# Fitting a nanobody to a fungal thioredoxin

A tryptophan sits just ahead of the two active-site cysteines of thioredoxin, a small redox protein, and its broad indole ring is the landmark of the site explored here. The target is a thioredoxin from an Agaricomycetes fungus, and the binder is a 121-residue nanobody. All the structures and binding outcomes below are computational predictions, not experimental measurements.

Target sequence: MDATPKVFEDIVLKGGRKPVIVDFYADWCQPCRMLSPTLEQYTEDKSITDGKEFDLVTVDIDKQQELAAQYQVKSLPTVIAFKNGKQIDSFVGAIAPGLVRKFLMSL

Starting nanobody: QVQLQESGGGLVQAGGSLRLSCAASGTTDPIYAMGWYRQAPGKEREFVAAITRDGSTTYADSVKGRFTISRDNAKNTVYLQMNSLKPEDTAVYYCAVFPDNERRGLLHLYWGQGTQVTVSS

In silico complex, binder last:
Amino acid sequence: MDATPKVFEDIVLKGGRKPVIVDFYADWCQPCRMLSPTLEQYTEDKSITDGKEFDLVTVDIDKQQELAAQYQVKSLPTVIAFKNGKQIDSFVGAIAPGLVRKFLMSL
Amino acid sequence: QVQLQESGGGLVQAGGSLRLSCAASGTTDPIYAMGWYRQAPGKEREFVAAITRDGSTTYADSVKGRFTISRDNAKNTVYLQMNSLKPEDTAVYYCAVFPDNERRGLLHLYWGQGTQVTVSS
């Protein structure tokens, strides 16, 4: 689900206790292309995460410059987790799938 | 830290051309991607064009066919050839570079100070 400011407000900022994973990326960013499929799979398939559920929002920094600036995105990929409308954790870089799972399970 | 030196902006009449340059220094990391963004008065910054180390390019729809991005990998320099300029192209143009941090699988994002392009009718 690719974000507009409206989608970001409605899904991320007005979200509840289910974590929302926000993936800041660009189409030309190869590390982003390596990470994004893992994020998509692990947020869609709750059997991978022991039944925990997540929403995934993707933000193309080339289309959403203001959002990228607002969250001070200085590296790609940058992944920020939100719960109850608040940022609770983040990581940068195309980390290994095992570390992605560990990140998701800690939320 | 990465230092960016932009040049080539200025005043030009509609229909004219300008060529922007941006040289990057201060990093030993390969620069994976370089690009241009712009911000007109009272508007949000928008993407213009990007080019990767292997030469792949991406353009905003508003500039396709008029602007050409290129790079010189030996000089870590990116260029933006802007042809058929319109008054709506008036903006501060920012260079952006994305050095590749191989150890962390990420691209850092660095911005230039901007160069003014003014297109008069």
């Amino acid at each position: 689900m690719d974000a507009t400011p409206k989608v970001f407000e409605d899904i991320v900022l007005k979200g509840g206790r289910k974590p929302v994973i926000v993936d800041f990326y660009a189409d030309w960013c190869q590390p982003c292309r390596m990470l994004s499929p893992t994020l998509e799979q692990y947020t869609e398939d709750k059997s991978i995460t022991d039944g925990k559920e997540f929403d995934l929002v993707t933000v193309d920094i080339d289309k959403q410059q203001e959002l990228a600036a607002q969250y001070q995105v200085k590296s790609l990929p940058t992944v920020i987790a939100f719960k109850n409308g608040k940022q609770i954790d983040s990581f940068v870089g195309a980390i290994a799938p095992g570390l992605v799972r560990k990140f998701l399970m800690s939320l | 830290q990465v230092q960016l030196q932009e040049s080539g902006g200025g005043l030009v009449q509609a229909g004219g051309s300008l060529r922007l340059s941006c040289a990057a220094s201060g990093t030993t990391d390969p620069i994976y991607a370089m690009g241009w963004y712009r911000q007109a008065p009272g508007k949000e910054r928008e993407f213009v064009a990007a080019i990767t180390r292997d030469g792949s390019t991406t353009y905003a729809d508003s500039v396709k066919g008029r602007f050409t991005i290129s790079r010189d990998n030996a000089k870590n320099t990116v260029y933006l050839q802007m042809n058929s300029l319109k008054p709506e192209d008036t903006a501060v143009y920012y260079c952006a570079v994305f050095p590749d941090n191989e150890r962390r699988g990420l691209l850092h994002l660095y911005w230039g100070q901007g160069t003014q392009v003014t297109v008069s009718s």

Numbering runs sequentially along each chain, without an antibody numbering scheme. In the starting model, the tryptophan, Trp28, is surrounded by binder residues from all three CDR loops. CDR3 also forms backbone hydrogen bonds with the target's Lys74, Leu76 and Ala94, while the nanobody framework meets the target's Asp62, Gln65 and Glu66.

Each candidate carries one or more substitutions in the binder and is compared with the parent sequence, meaning the best design so far.

## Ala33Gly

Ala33, in CDR1, rests against the target's Trp28. Changing it to glycine lowers predicted affinity, and the model no longer places the binder with confidence. Losing the methyl group probably leaves a gap beside the indole and may also loosen the loop.

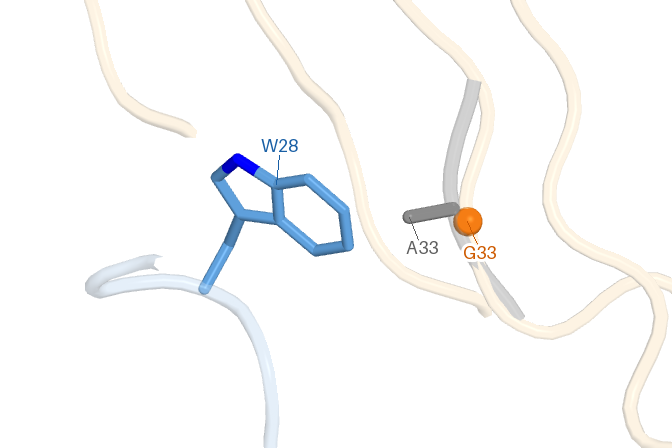
Ala33Gly beside target Trp28, with the old side chain in gray, the new one in orange and target residues in blue. Here and below, any dashes link polar atoms that lie close in one sampled model; a bond that most other predictions lack is treated as absent in the text.

## Arg104Lys

Arg104, in CDR3, only grazes the target's Val92, Gly93 and Ala94. Versus the parent sequence, Arg104Lys is predicted to bind about equally well, and it is not kept. The lysine finds no steady partner, while the binder's Leu106 gains contact with target Ser75 and its Leu107 loses contact with Trp28. Trading one positive side chain for another seems to matter little at this edge.

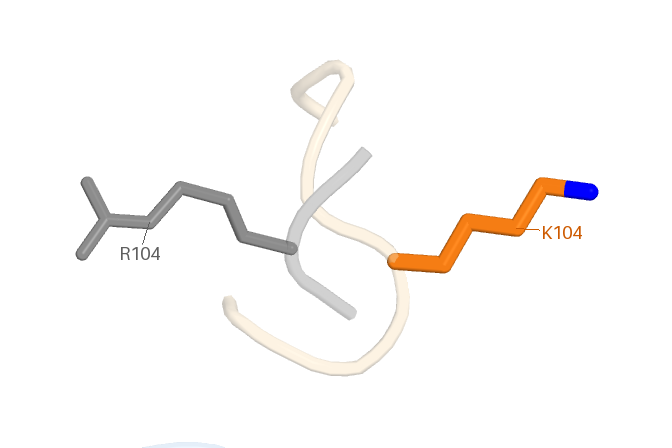
Arg104Lys, with the old binder laid onto the new pose and no target residue near enough to draw.

## Thr52Val

Thr52, in CDR2, brushes the target's Trp28. Introducing valine improves predicted binding, so this candidate becomes the parent sequence. Val52 touches the ring just as lightly, and the contacts do not explain the gain. Replacing a hydroxyl with a methyl may simply suit the neighborhood of an aromatic ring.

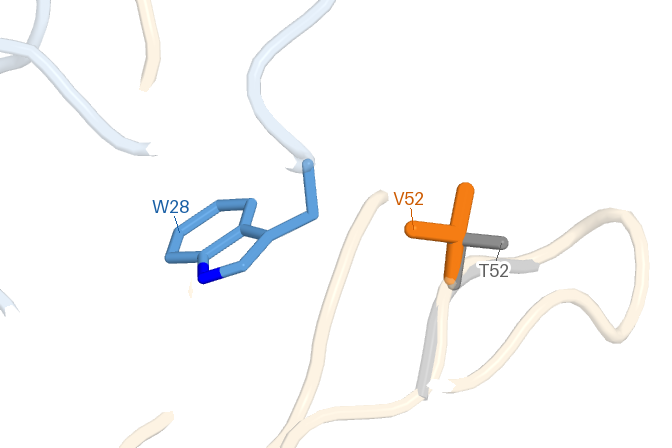
Thr52Val next to target Trp28.

## Ala50Pro, Gly105Ser and Leu107Asn

Ala50 lies against the target's Trp28, and Gly105 shares a backbone hydrogen bond with Ala94. Leu107 contacts Trp28, Cys29 and Pro31 while bonding to the backbone of Leu76. With proline, serine and asparagine in these respective places, the modelled hold on the target is far looser, and no reliable pose emerges. Proline could distort the CDR2 strand, serine could restrict the CDR3 backbone, and asparagine puts a polar amide on a nonpolar patch. Their effects cannot be separated.

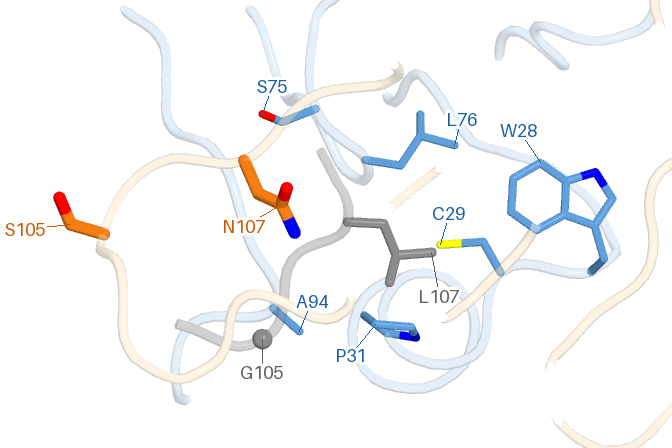
Leu107Asn and Gly105Ser laid onto the parent's pose, near target Trp28, Cys29, Pro31, Ser75, Leu76 and Ala94.

## Ala50Asn

This candidate changes only Ala50, the small CDR2 neighbor of the target's Trp28. Following Ala50Asn, the target is expected to be bound far better, and the substitution joins Val52 in the parent sequence. Asn50 still lies against Trp28, with no new hydrogen bond to the target. Its larger, flat amide may fill the space beside the ring more fully, though the contacts alone do not account for so large a gain.

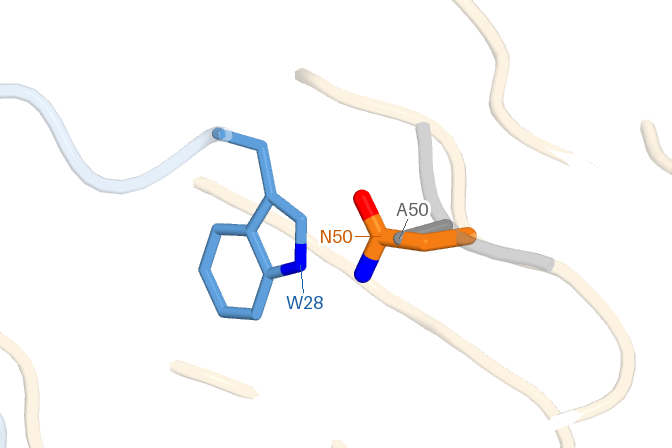
Ala50Asn alongside target Trp28.

## Leu109Met

Leu109, in CDR3, touches the target's Lys74 and hydrogen-bonds to its backbone. With methionine here, predicted affinity is roughly maintained, and the parent sequence stays. Met109 keeps the bond and reaches further, to Ile61, Val73, Ser75 and Leu76. The flexible chain appears to fit, but touching more residues does not by itself bring a benefit.

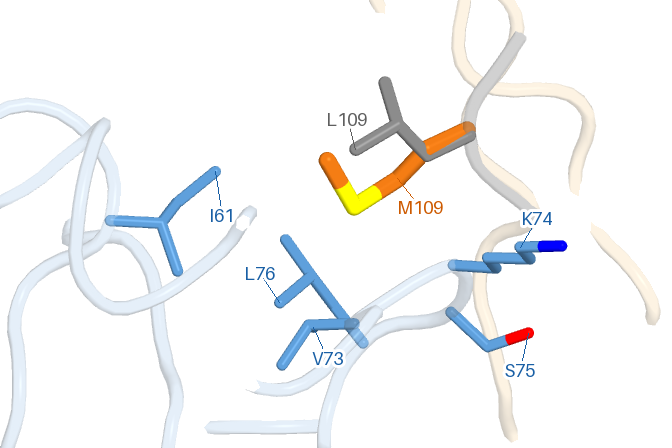
Leu109Met among target Ile61, Val73, Lys74, Ser75 and Leu76.

## Ala33Tyr, Asn50Ala and Phe98Leu

Ala33, Asn50 and Phe98 all press on the target's Trp28, and in the current parent Phe98 also reaches Leu76. Versus that parent, the triple substitution is predicted to bind far worse, with no dependable placement on the target. Returning to Ala50 undoes an earlier gain, tyrosine may crowd the indole, and leucine removes an aromatic partner. Any or all could contribute.

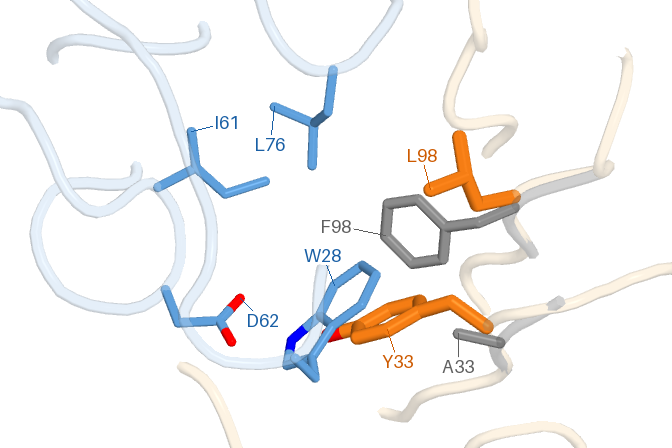
Ala33Tyr and Phe98Leu laid onto the parent's pose, near target Trp28, Ile61, Asp62 and Leu76.

## His108Lys

His108 hydrogen-bonds to the target's Ser75 in the starting model, but in the current parent it only skims Lys74 and Ser75. Introducing lysine has little effect on predicted binding, and the histidine is retained. Lys108 skims the same pair, suggesting that this side chain carries little of the interface.

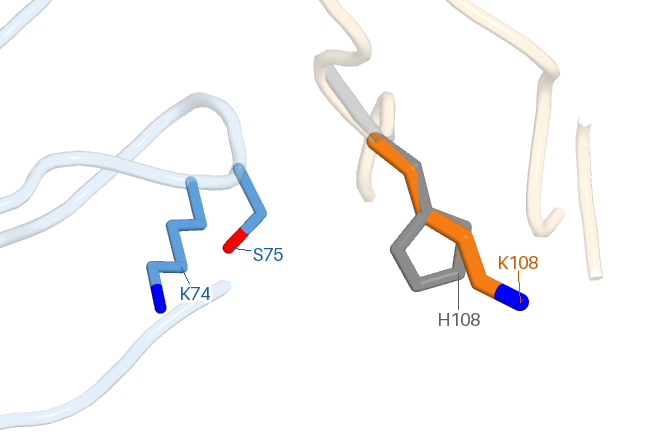
His108Lys near target Lys74 and Ser75.

## Leu109Trp

Here Leu109, still paired with the target's Lys74, becomes tryptophan. Judged against the parent sequence, this candidate's computed hold is far looser. The backbone bond survives, Trp109 contacts the target's Ile61, Ala68 and Leu76, and the binder's His108 regains its bond to Ser75. These contacts do not explain the loss. One possibility is that a space suited to leucine or pliable methionine accepts a rigid double ring only under strain.

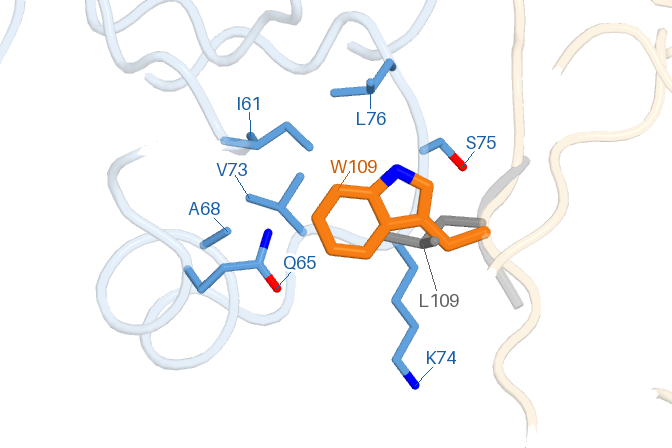
Leu109Trp among target Ile61, Gln65, Ala68, Val73, Lys74, Ser75 and Leu76.

## Leu107Ile

Leu107 nestles against the target's Trp28, Cys29 and Pro31 and bonds to the Leu76 backbone. Following its replacement by isoleucine, the target is expected to be bound less well. Ile107 keeps all those partners, and the binder's Leu109 even adds Ile61, Val73 and Ser75. The difference may lie in finer shape, since isoleucine branches closer to the backbone and could sit less snugly.

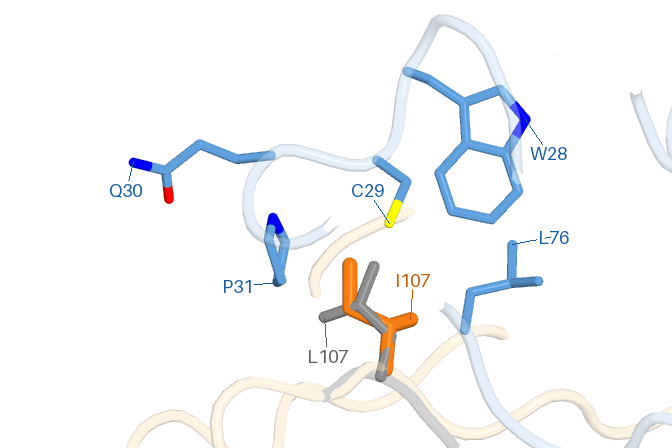
Leu107Ile beside target Trp28, Cys29, Gln30, Pro31 and Leu76.

## Arg53Trp, Asn101Asp and Leu109Met

Arg53 in CDR2 and Asn101 in CDR3 have no lasting contact with the target, while Leu109 sits against its Lys74. Together the three substitutions improve predicted affinity, and all enter the parent sequence. Trp53 and Asp101 remain out of steady contact. Met109 keeps the backbone bond and touches Ile61, Val73, Lys74 and Leu76, and the binder's Tyr32 picks up Gln30 again. Methionine alone made little difference, so the gain may involve indirect effects on the loops, but no single change can take the credit.

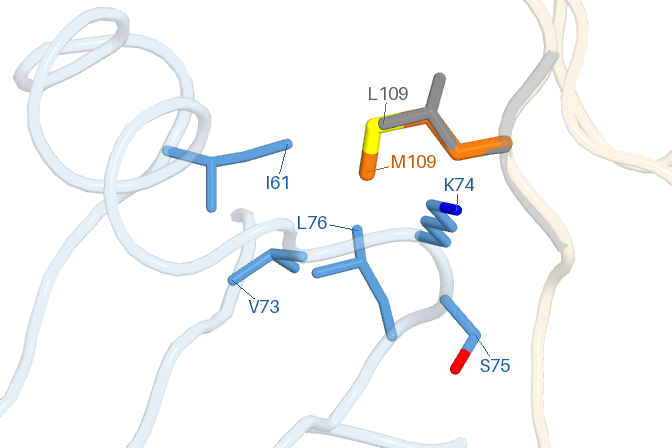
Leu109Met with target Ile61, Val73, Lys74, Ser75 and Leu76.

## Tyr32Trp, Phe98Thr and Leu107Ile

Tyr32 hydrogen-bonds to the backbone of the target's Trp28 and leans on that residue and Gln30. Phe98 and Leu107 also flank Trp28. Versus the parent sequence, this candidate is predicted to bind far worse, and its position on the target becomes uncertain. Ile107 was already unfavorable alone, and losing the tyrosine hydroxyl and the phenyl ring plausibly adds to the damage.

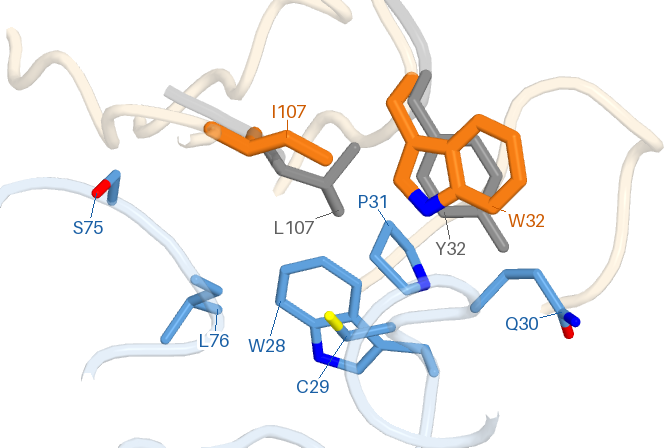
Leu107Ile and Tyr32Trp laid onto the parent's pose, near target Trp28, Cys29, Gln30, Pro31, Ser75 and Leu76.

## Leu107Gly

This substitution removes the side chain that meets the target's Trp28, Cys29 and Pro31. It severely impairs predicted binding. Gly107 loses those contacts and the Leu76 backbone bond, and merely grazes Lys74 and Ser75. The loop appears to slip: the binder's Leu106 moves from target Val92 to Trp28 and Cys29, and Arg104 replaces Gly105 as the partner of Ala94. Tyr32 also loses touch with Gln30. Leucine at 107 probably anchors CDR3 in register.

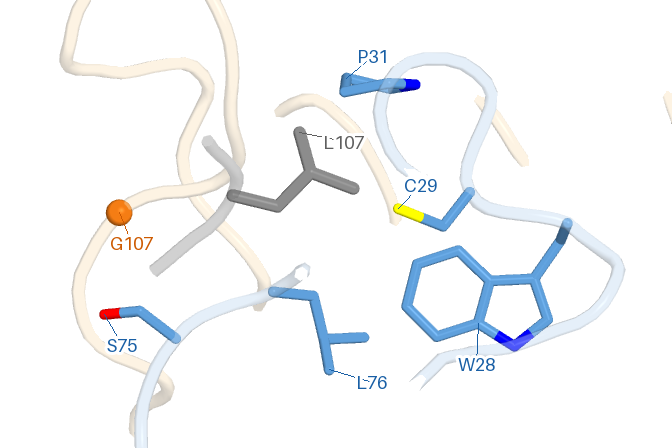
Leu107Gly near target Trp28, Cys29, Pro31, Ser75 and Leu76.

## Tyr32Asn

Tyr32 lies against the target's Trp28 and Gln30 and bonds to the Trp28 backbone. Judged against the parent sequence, the asparagine candidate has a looser modelled hold. Asn32 makes only glancing contact with Trp28, and the hydrogen bond is gone. Although polar, it is probably too short to do the tyrosine's job.

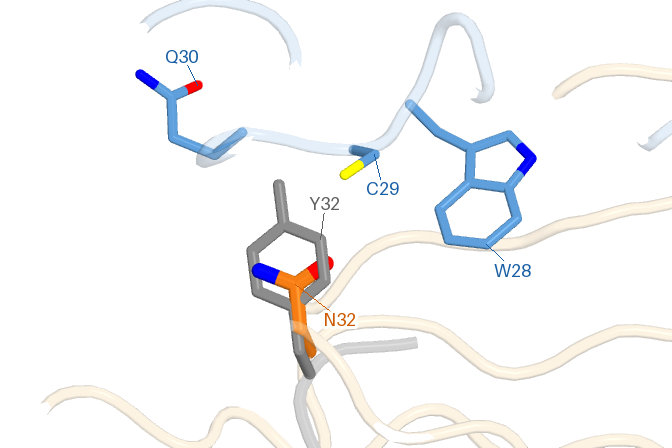
Tyr32Asn beside target Trp28, Cys29 and Gln30.

## Arg104Lys in the updated parent

Arg104 still brushes the target's Val92, Gly93 and Ala94. Following the change to lysine, the target is expected to be bound about as well as before, and arginine stays. Lys104 lightly touches Gly93 and Ala94, again consistent with a peripheral position.

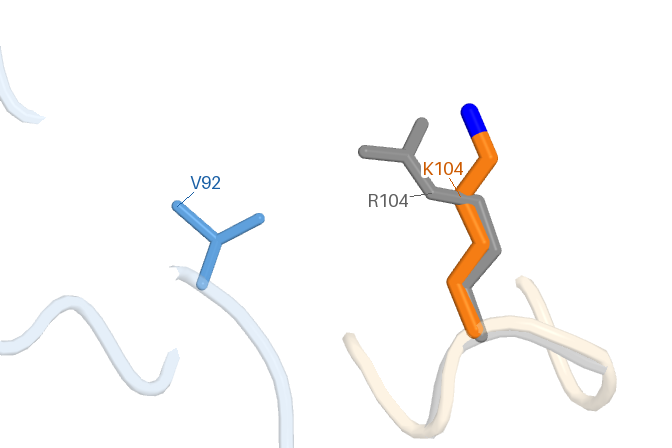
Arg104Lys near target Val92.

## Phe98Ile

Phe98, in CDR3, lies against the target's Trp28. With isoleucine in its place, predicted affinity falls sharply and the model cannot settle on a pose. Isoleucine is hydrophobic too, so the size and flat face of the phenyl ring are likely what matter. That fits the earlier candidates carrying leucine or threonine here, though they had other changes.

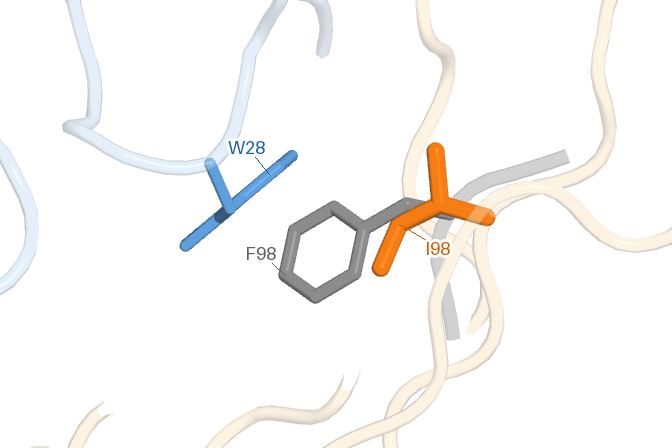
Phe98Ile next to target Trp28.

## The resulting design

The best design combines Ala50Asn, Thr52Val, Arg53Trp, Asn101Asp and Leu109Met. It is predicted to bind far better than the starting nanobody, with a confidently modelled interface.

Final nanobody: QVQLQESGGGLVQAGGSLRLSCAASGTTDPIYAMGWYRQAPGKEREFVANIVWDGSTTYADSVKGRFTISRDNAKNTVYLQMNSLKPEDTAVYYCAVFPDDERRGLLHMYWGQGTQVTVSS

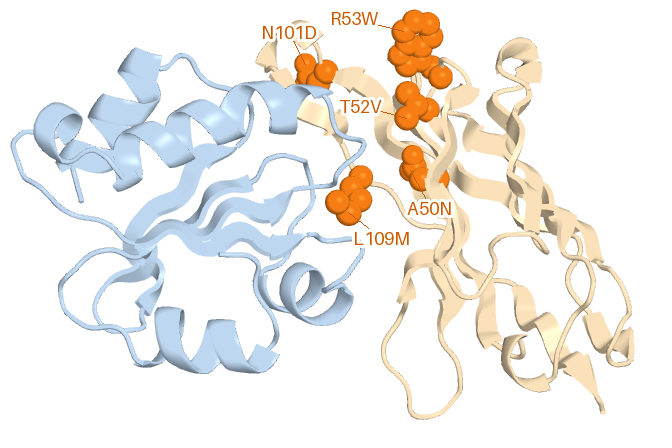
The final complex, with the target in pale blue, the binder in pale orange and side chains that differ from the start as orange spheres.

## What this target wants

The predictions favor a close-fitting enclosure around the target's Trp28. On the binder, that means aromatic Phe98, small Ala33, and Tyr32 with the reach to bond to the target backbone. Asn50 gives the largest single predicted gain, and valine is preferred to threonine at 52.

Along CDR3, they favor leucine at 107, set against the target's Trp28, Cys29 and Pro31, with the backbone bonds to Lys74, Leu76 and Ala94 intact. Position 109 accepts leucine or methionine, and positions 104 and 108 tolerate lysine. Trp53 and Asp101 are supported only as part of a combination. The framework contacts with the target's Asp62, Gln65 and Glu66 persist but were never varied.

The changes to avoid, by these predictions, are shrinking the side chains at 32, 33 or 107, losing the ring at 98, swapping in isoleucine at 107, and placing tryptophan at 109. Shape appears to count for more here than the number of residues touched.